# Designing a minibinder against MraZ

The starting design is a 65-residue minibinder, modelled with its second helix lying along a mostly helical surface of MraZ, a transcriptional regulator from Nitrospiria.

Target sequence: MFAGQYYCKIDEKGRFVVPSPIREEIEIHGNSLMFLKGQDMPVSAYTNPEWAKILENAKQSLDENQRRLFMYHMVSEASASEMDKAGRILIPGRFRKLVPVDEDQEVVLVGMFHRLEVWNPSEWRRFVHVNEDTFEHSMSKIQSLL

Starting binder sequence: SERERERRRKEIEGKIADTNRKIEEAKRRFKESGDDKEQLELADEYDALQKLLVKYQFELVLVNQ

Computed backbone of the complex, before any changes:
Amino acid sequence: MFAGQYYCKIDEKGRFVVPSPIREEIEIHGNSLMFLKGQDMPVSAYTNPEWAKILENAKQSLDENQRRLFMYHMVSEASASEMDKAGRILIPGRFRKLVPVDEDQEVVLVGMFHRLEVWNPSEWRRFVHVNEDTFEHSMSKIQSLL
Amino acid sequence: SERERERRRKEIEGKIADTNRKIEEAKRRFKESGDDKEQLELADEYDALQKLLVKYQFELVLVNQ
């Protein structure tokens, strides 16, 4: 299960060092991540067991045409990347638009329990800022229940 | 029994590599197929291979304990 926010440098090949709080979770679940682009930013990444659950849910929830379209998109848009001996994972080339043009070369990893999300730092800051009032309202409601 | 553990590890790693190769082939065949029925069969094969991969990866964790 993934949690937290981690700013990670991307090297010239598009690899990031996996932050130690989440490294063991990846290691014990196949030492790789399956990357998938959602509708918008961010890019999502799943461990192999979580990916297998998504496939099973799709098989049970989708009709034959929907499942074929799902698989077509997954085969075309999903890419696995293994963690190397130095603890680095490559972000597949089709997702590297998340890498800033200038000198910072960073991404934000956001733990979303069953997945990681990979964000451009500027887009992440904008997302948090745009949704600030919604976050405040939601947190007040949650705290009133405690 | 470190030698025996290393032999088991290599066997499981071989199964993982073979499973990954079959996954890539199923993906390739799916993309190249022009037949809806064949694509559904390949989707089922892909799903089964992904479950098999999880199984072997779990076995590798157990060997490394």
């Amino acid at each position: 299960m993934f949690a937290g926010q981690y700013y990670c440098k991307i090297d010239e090949k598009g690899r990031f060092v996996v932050p130690s709080p989440i490294r063991e979770e990846i290691e014990i679940h196949g030492n790789s991540l399956m990357f998938l682009k959602g509708q918008d930013m961010p890019v999502s990444a799943y461990t192999n067991p979580e990916w297998a659950k998504i496939l099973e849910n799709a098989k049970q929830s989708l009709d034959e045409n929907q499942r074929r379209l799902f698989m077509y998109h997954m085969v075309s848009e999903a890419s696995a990347s293994e963690m190397d001996k130095a603890g680095r994972i490559l972000i597949p080339g089709r997702f590297r638009k998340l890498v800033p043009v200038d000198e910072d070369q960073e991404v934000v990893l956001v733990g979303m329990f069953h997945r990681l999300e990979v964000w451009n730092p500027s887009e992440w800051r904008r997302f948090v800022h745009v949704n600030e009032d919604t976050f405040e309202h939601s947190m007040s409601k949650i705290q009133s229940l405690l | 029994s470190e030698r025996e553990r290393e032999r088991r590890r290599k066997e499981i790693e071989g199964k993982i590599a073979d499973t990954n190769r079959k996954i890539e082939e199923a993906k390739r065949r799916f993309k190249e197929s022009g037949d809806d029925k064949e694509q559904l069969e390949l989707a089922d094969e892909y799903d089964a291979l992904q479950k098999l991969l999880v199984k072997y990866q779990f076995e590798l964790v157990l060997v490394n304990q």

At the start of helix 2, binder D36, Q39 and L40 gather around target R68. Further along, binder D44 and D47 pair with target R67, while Y46 and Q50 meet target W51 and L55. Binder V54, Q57 and V61 complete this face, and helix 1 reaches target V75 through K27, F30 and K31.

Nothing here was assayed: all structures and effects on binding are a model's predictions. Each mutant is built on, and compared with, the current lead, the best design so far.

## K27->G

What happens when binder K27 loses its side chain? The change is predicted to impair binding severely. The lysine rests against target V75, whereas the mutant cannot be placed reliably on MraZ. Glycine removes that contact and also makes the backbone more flexible, which may unsettle helix 1.

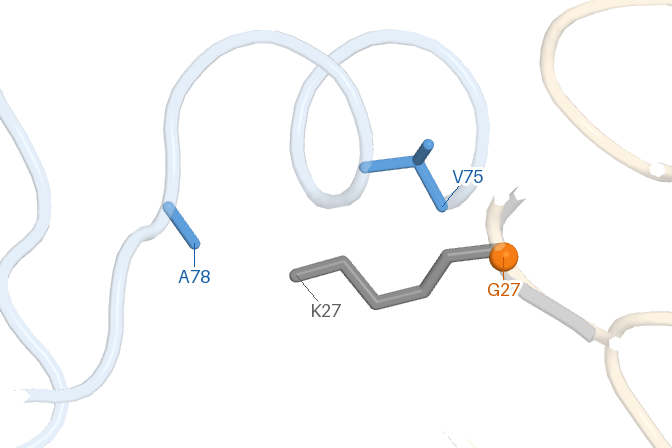
K27->G laid onto the earlier design's pose near target V75 and A78, with the old side chain gray, the new residue orange and target residues blue. These views use one predicted model apiece and draw its polar contacts as dashes; the text counts only contacts that most of the models share.

## V54->I

How does isoleucine fare in place of binder V54? It underperforms badly in silico. Valine fits against target N48 and P49, and with isoleucine no dependable binding arrangement emerges. The side chains differ by only one carbon, so space here may be tight.

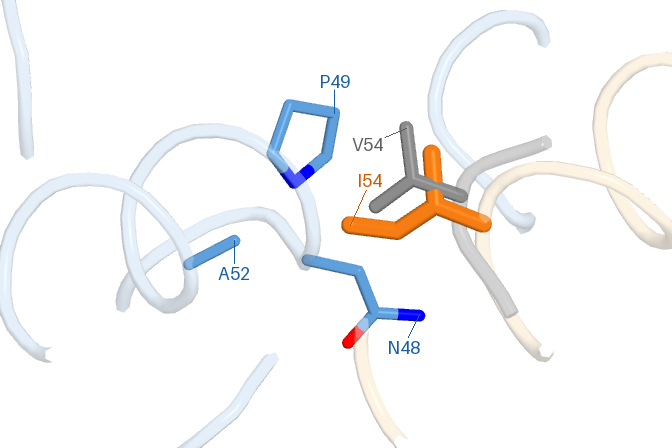
V54->I beside target N48, P49 and A52.

## K27->S

What does serine do at binder position 27? It is predicted to weaken binding greatly. As with glycine, the lysine that touches target V75 is gone and the binder's placement becomes uncertain. Both replacements are short and favor helices less than lysine does, and either property could be responsible.

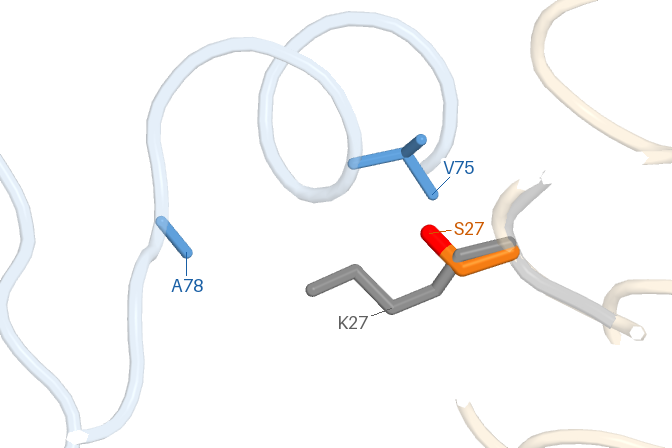
K27->S laid onto the earlier design's pose, with target V75 and A78.

## F58->M

Does methionine at binder position 58 make a difference? The mutant outperforms the starting design in silico and becomes the current lead. Phenylalanine has no consistent target partner, and methionine only grazes target I28. Elsewhere, target V75 gains contact with binder Y46 and loses it with binder K27 and K31. The flexible side chain may let the binder settle differently, but its own faint contact explains little.

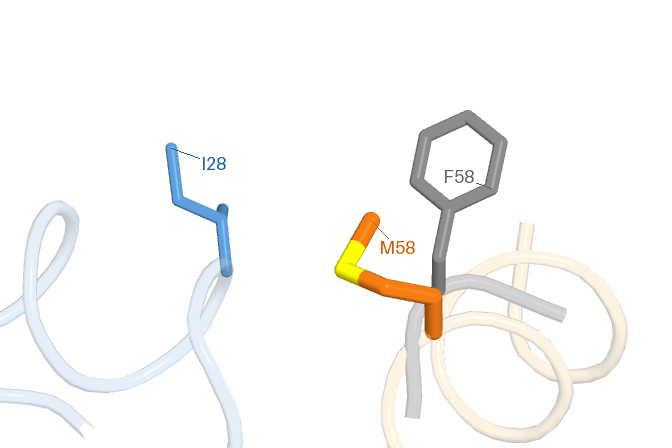
F58->M near target I28.

## D44->E

What follows from lengthening binder D44 to glutamate? The change is predicted to be very damaging. Aspartate forms salt bridges with target K59 and R67, while the mutant finds no convincing position. Since the charge is unchanged, these pairings probably depend on the reach of the side chain.

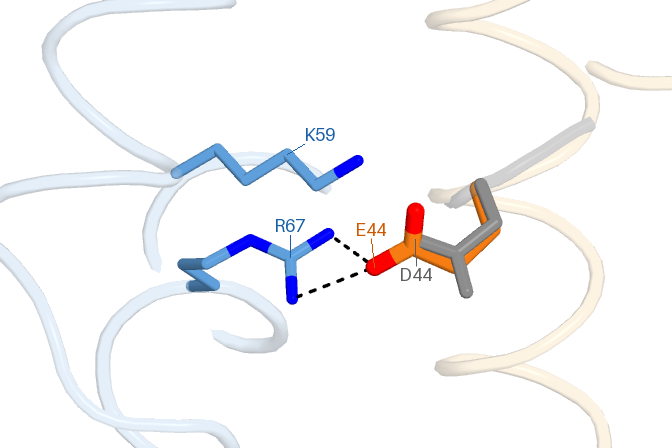
D44->E with target K59 and R67.

## D36->S

How does the design respond to serine in place of binder D36? The change is predicted to be tolerated, with no clear gain, and is not kept. Serine still lies against target R68 but gives up the salt bridge, suggesting that this charge pair is dispensable.

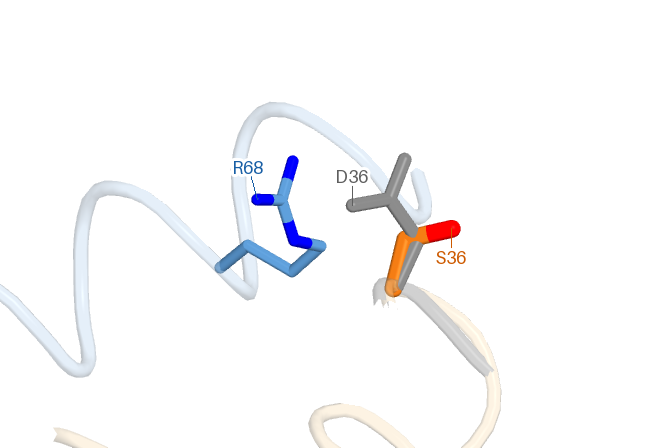
D36->S next to target R68.

## Q39->E

What if binder Q39 becomes an acid? Binding is predicted to weaken sharply. Glutamine hydrogen-bonds to target R68, and although glutamate might seem a natural partner for arginine, the mutant has no well-defined bound arrangement. Nearby binder D36 already pairs with that arginine, so a neutral amide may suit the site better.

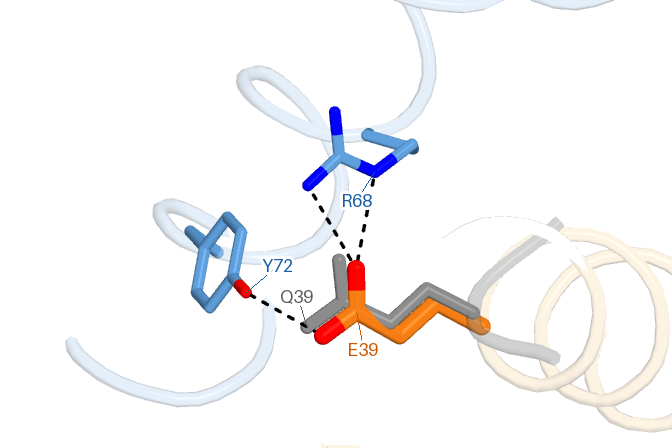
Q39->E with target R68 and Y72.

## Q39->M

And methionine at the same binder position? This mutant also underperforms the current lead by a wide margin in silico. Methionine cannot reproduce the hydrogen bond to target R68, and the model is unsure where the binder sits. Together, the two results point to a need for glutamine's uncharged but polar tip.

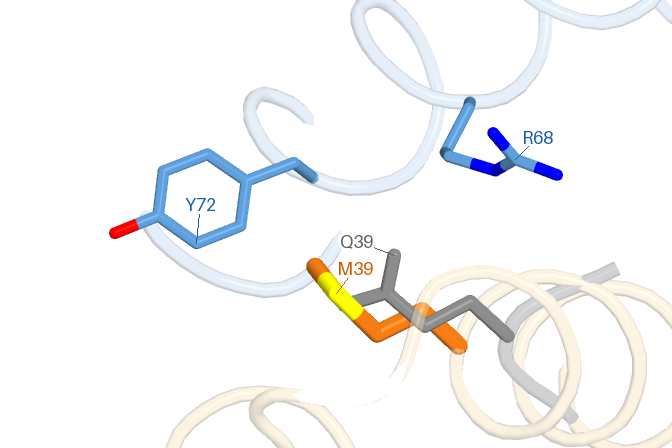
Q39->M with target R68 and Y72.

## D47->T

What comes of exchanging binder D47 for threonine? The change is predicted to improve binding and joins F58->M in the current lead. The salt bridge to target R67 becomes a hydrogen bond, and threonine adds contact with target L55. Its hydroxyl and methyl groups plausibly suit a spot between charged and nonpolar neighbors.

Other contacts shift too. The backbone of binder A43 gains a hydrogen bond to target R67, binder F30 leaves target R68, and binder D44 loses its bridge to target K59.

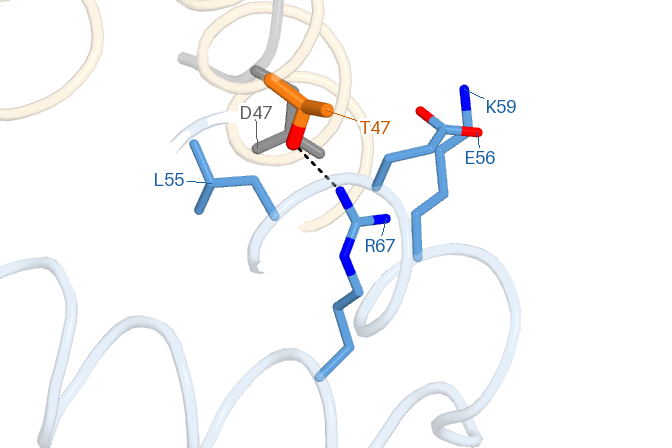
D47->T among target L55, E56, K59 and R67.

## A43->F

How does a bulky ring compare with binder A43? It performs about equally in silico, so alanine stays. Alanine touches target M71, and phenylalanine also reaches target K59, R67 and F70. However, target R67 loses its polar links to binder D44, T47 and the backbone at position 43, which may cancel the benefit.

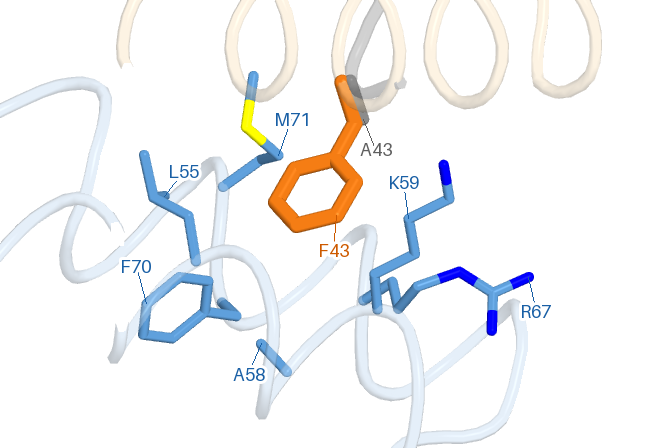
A43->F among target L55, K59, R67, F70 and M71.

## D18->E

Does glutamate in place of binder D18 matter? The change is predicted to be neutral and is not carried forward. Neither acid makes a lasting target contact from this part of helix 1. A contact between binder K31 and target S76 disappears without evident cost.

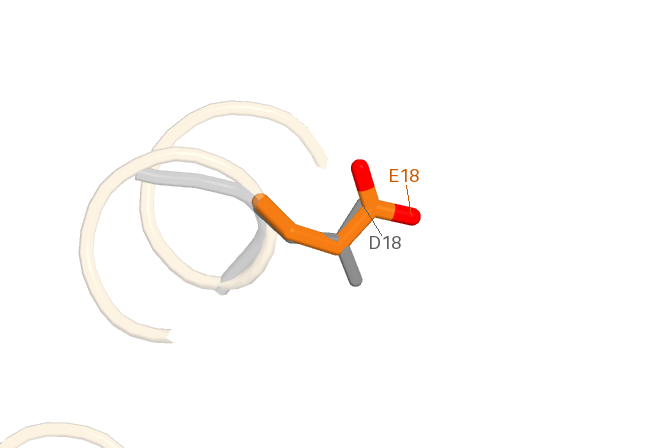
D18->E, with no target residue close enough to be drawn.

## Q50->K

What does lysine do at binder position 50? It is predicted to impair binding heavily. Glutamine lies against target W51 and L55, but the lysine mutant yields no trustworthy complex. A likely reason is the cost of bringing a charge against these nonpolar side chains.

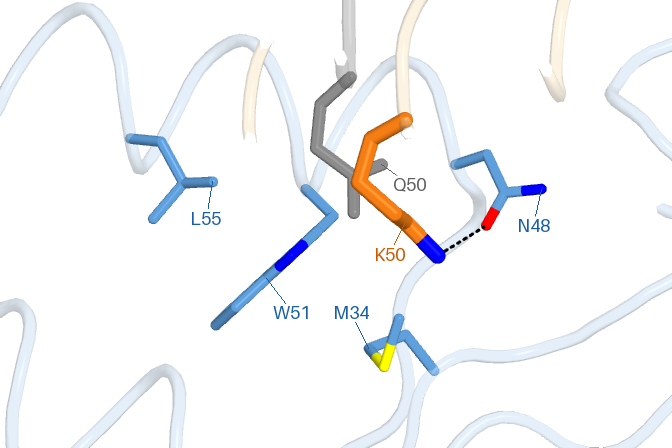
Q50->K near target M34, N48, W51 and L55.

## V54->E

How does glutamate serve at binder position 54? In silico, the mutant greatly underperforms the current lead. Glutamate keeps valine's contact with target P49 but loses the one with target N48. Taken with the isoleucine result, this suggests a site suited to valine's compact shape, where charge may be a further burden.

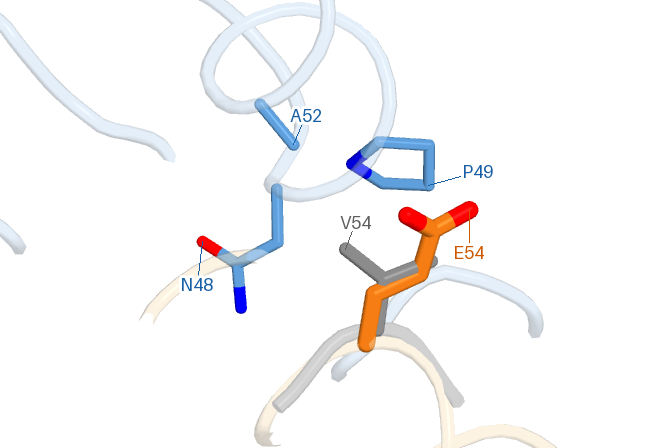
V54->E beside target N48, P49 and A52.

## Q50->I

What about isoleucine for binder Q50? The change is predicted to strengthen binding, and the current lead now carries D47->T/Q50->I/F58->M. Isoleucine retains the contacts with target W51 and L55 and adds target A52, while binder D44 regains its salt bridge to target K59. A preference for nonpolar side chains on this patch would explain both this result and the lysine one.

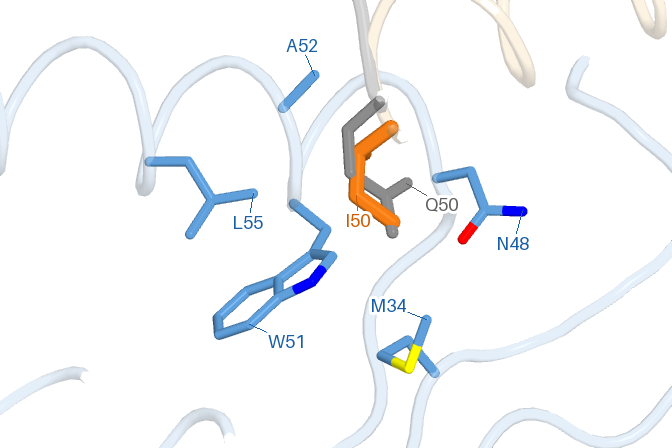
Q50->I among target M34, N48, W51, A52 and L55.

## A43->E

What is the effect of an acid at binder position 43? It is predicted to be highly damaging. Glutamate keeps alanine's contact with target M71 and even forms a salt bridge with target R67, but binder Y46 parts from target M71. A charge beside that methionine may cost more than the new pairing returns.

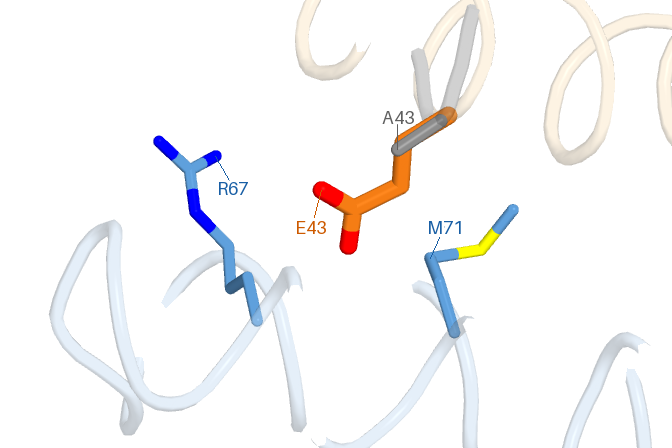
A43->E with target R67 and M71.

## A43->Y

How does tyrosine fare there? It roughly matches the current lead in silico and is not adopted. Beyond alanine's contact with target M71, it touches target L55, K59, R67 and F70 and hydrogen-bonds to the L55 backbone. Binder T47 also reaches target E56, but binder K31 leaves target S76, and binder D44 loses its bridge to target R67. As with phenylalanine, gains and losses appear to balance.

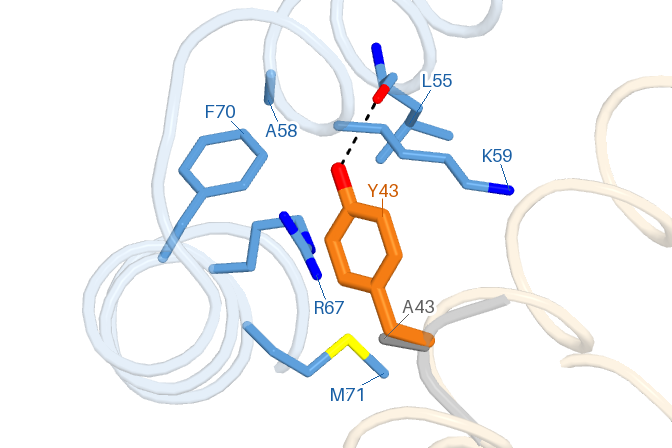
A43->Y among target L55, K59, R67, F70 and M71.

## Y46->F

What happens when binder Y46 loses its hydroxyl? Binding is predicted to weaken substantially. The ring still meets target L55, M71 and V75, but both the hydrogen bond and the packing with target W51 vanish. The hydroxyl therefore seems to anchor this part of the interface.

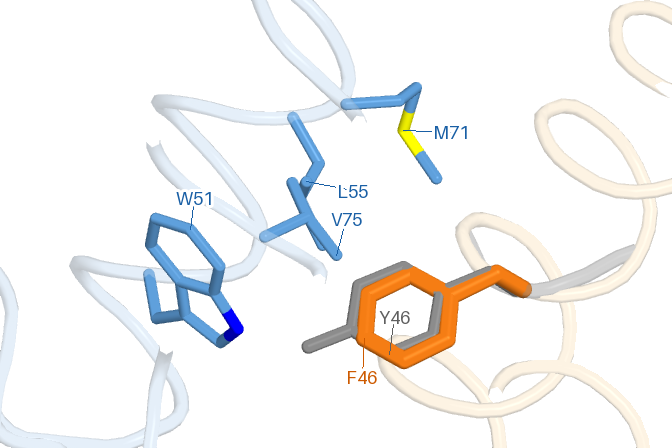
Y46->F with target W51, L55, M71 and V75.

## F30->Y

And when binder F30 gains a hydroxyl? The mutant underperforms in silico, so phenylalanine stays. Tyrosine preserves the contacts with target M71 and Y72 and adds a hydrogen bond to the backbone of target R68. These contacts do not explain the decline, though stripping water from the hydroxyl could carry a cost.

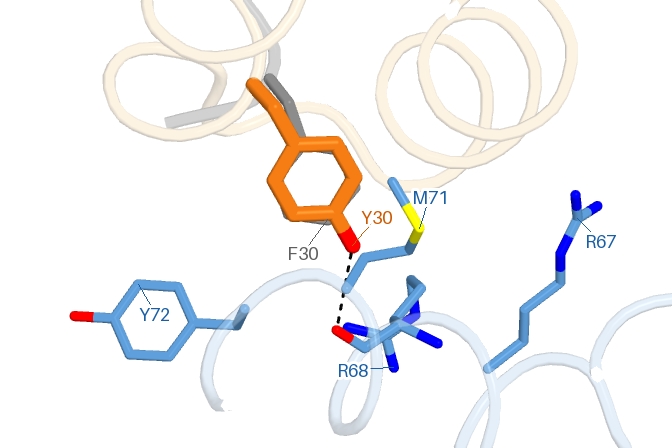
F30->Y near target R67, R68, M71 and Y72.

## The final design: D47->T/Q50->I/F58->M

The best design overall carries these three changes, all in helix 2. It far outperforms the starting design in silico, and its interface is modelled with confidence.

Final binder sequence: SERERERRRKEIEGKIADTNRKIEEAKRRFKESGDDKEQLELADEYTALIKLLVKYQMELVLVNQ

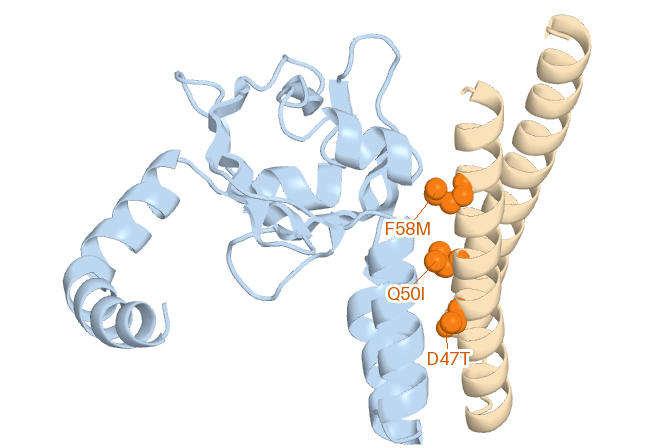
The whole final complex, with the target pale blue, the binder pale orange and the side chains changed by D47->T/Q50->I/F58->M as orange spheres.

## What MraZ wants from a binder

The predictions favor a helix that covers the nonpolar surface around target W51, L55 and M71. On the binder, that means tyrosine at 46 with its hydrogen bond, a nonpolar residue such as isoleucine at 50, and threonine at 47 spanning target L55 and R67. Compact valine is preferred at 54 and phenylalanine over tyrosine at 30. Methionine is favored over phenylalanine at 58, for reasons that remain unclear.

Around this core, the predictions favor precise polar partners: binder D44 for target K59 and R67, and binder Q39 for target R68. Binder K27, which in the final design touches target S76 and hydrogen-bonds to the backbone of target A78, is best retained. There is more freedom at binder positions 18 and 36, and position 43 accepts aromatic rings without benefit.

The binder changes to avoid, by these predictions, are glycine or serine at 27, glutamate at 39, 43, 44 or 54, methionine at 39 and lysine at 50. Even swaps as modest as V54->I and Y46->F are strongly disfavored, and added contacts do not by themselves mean stronger predicted binding.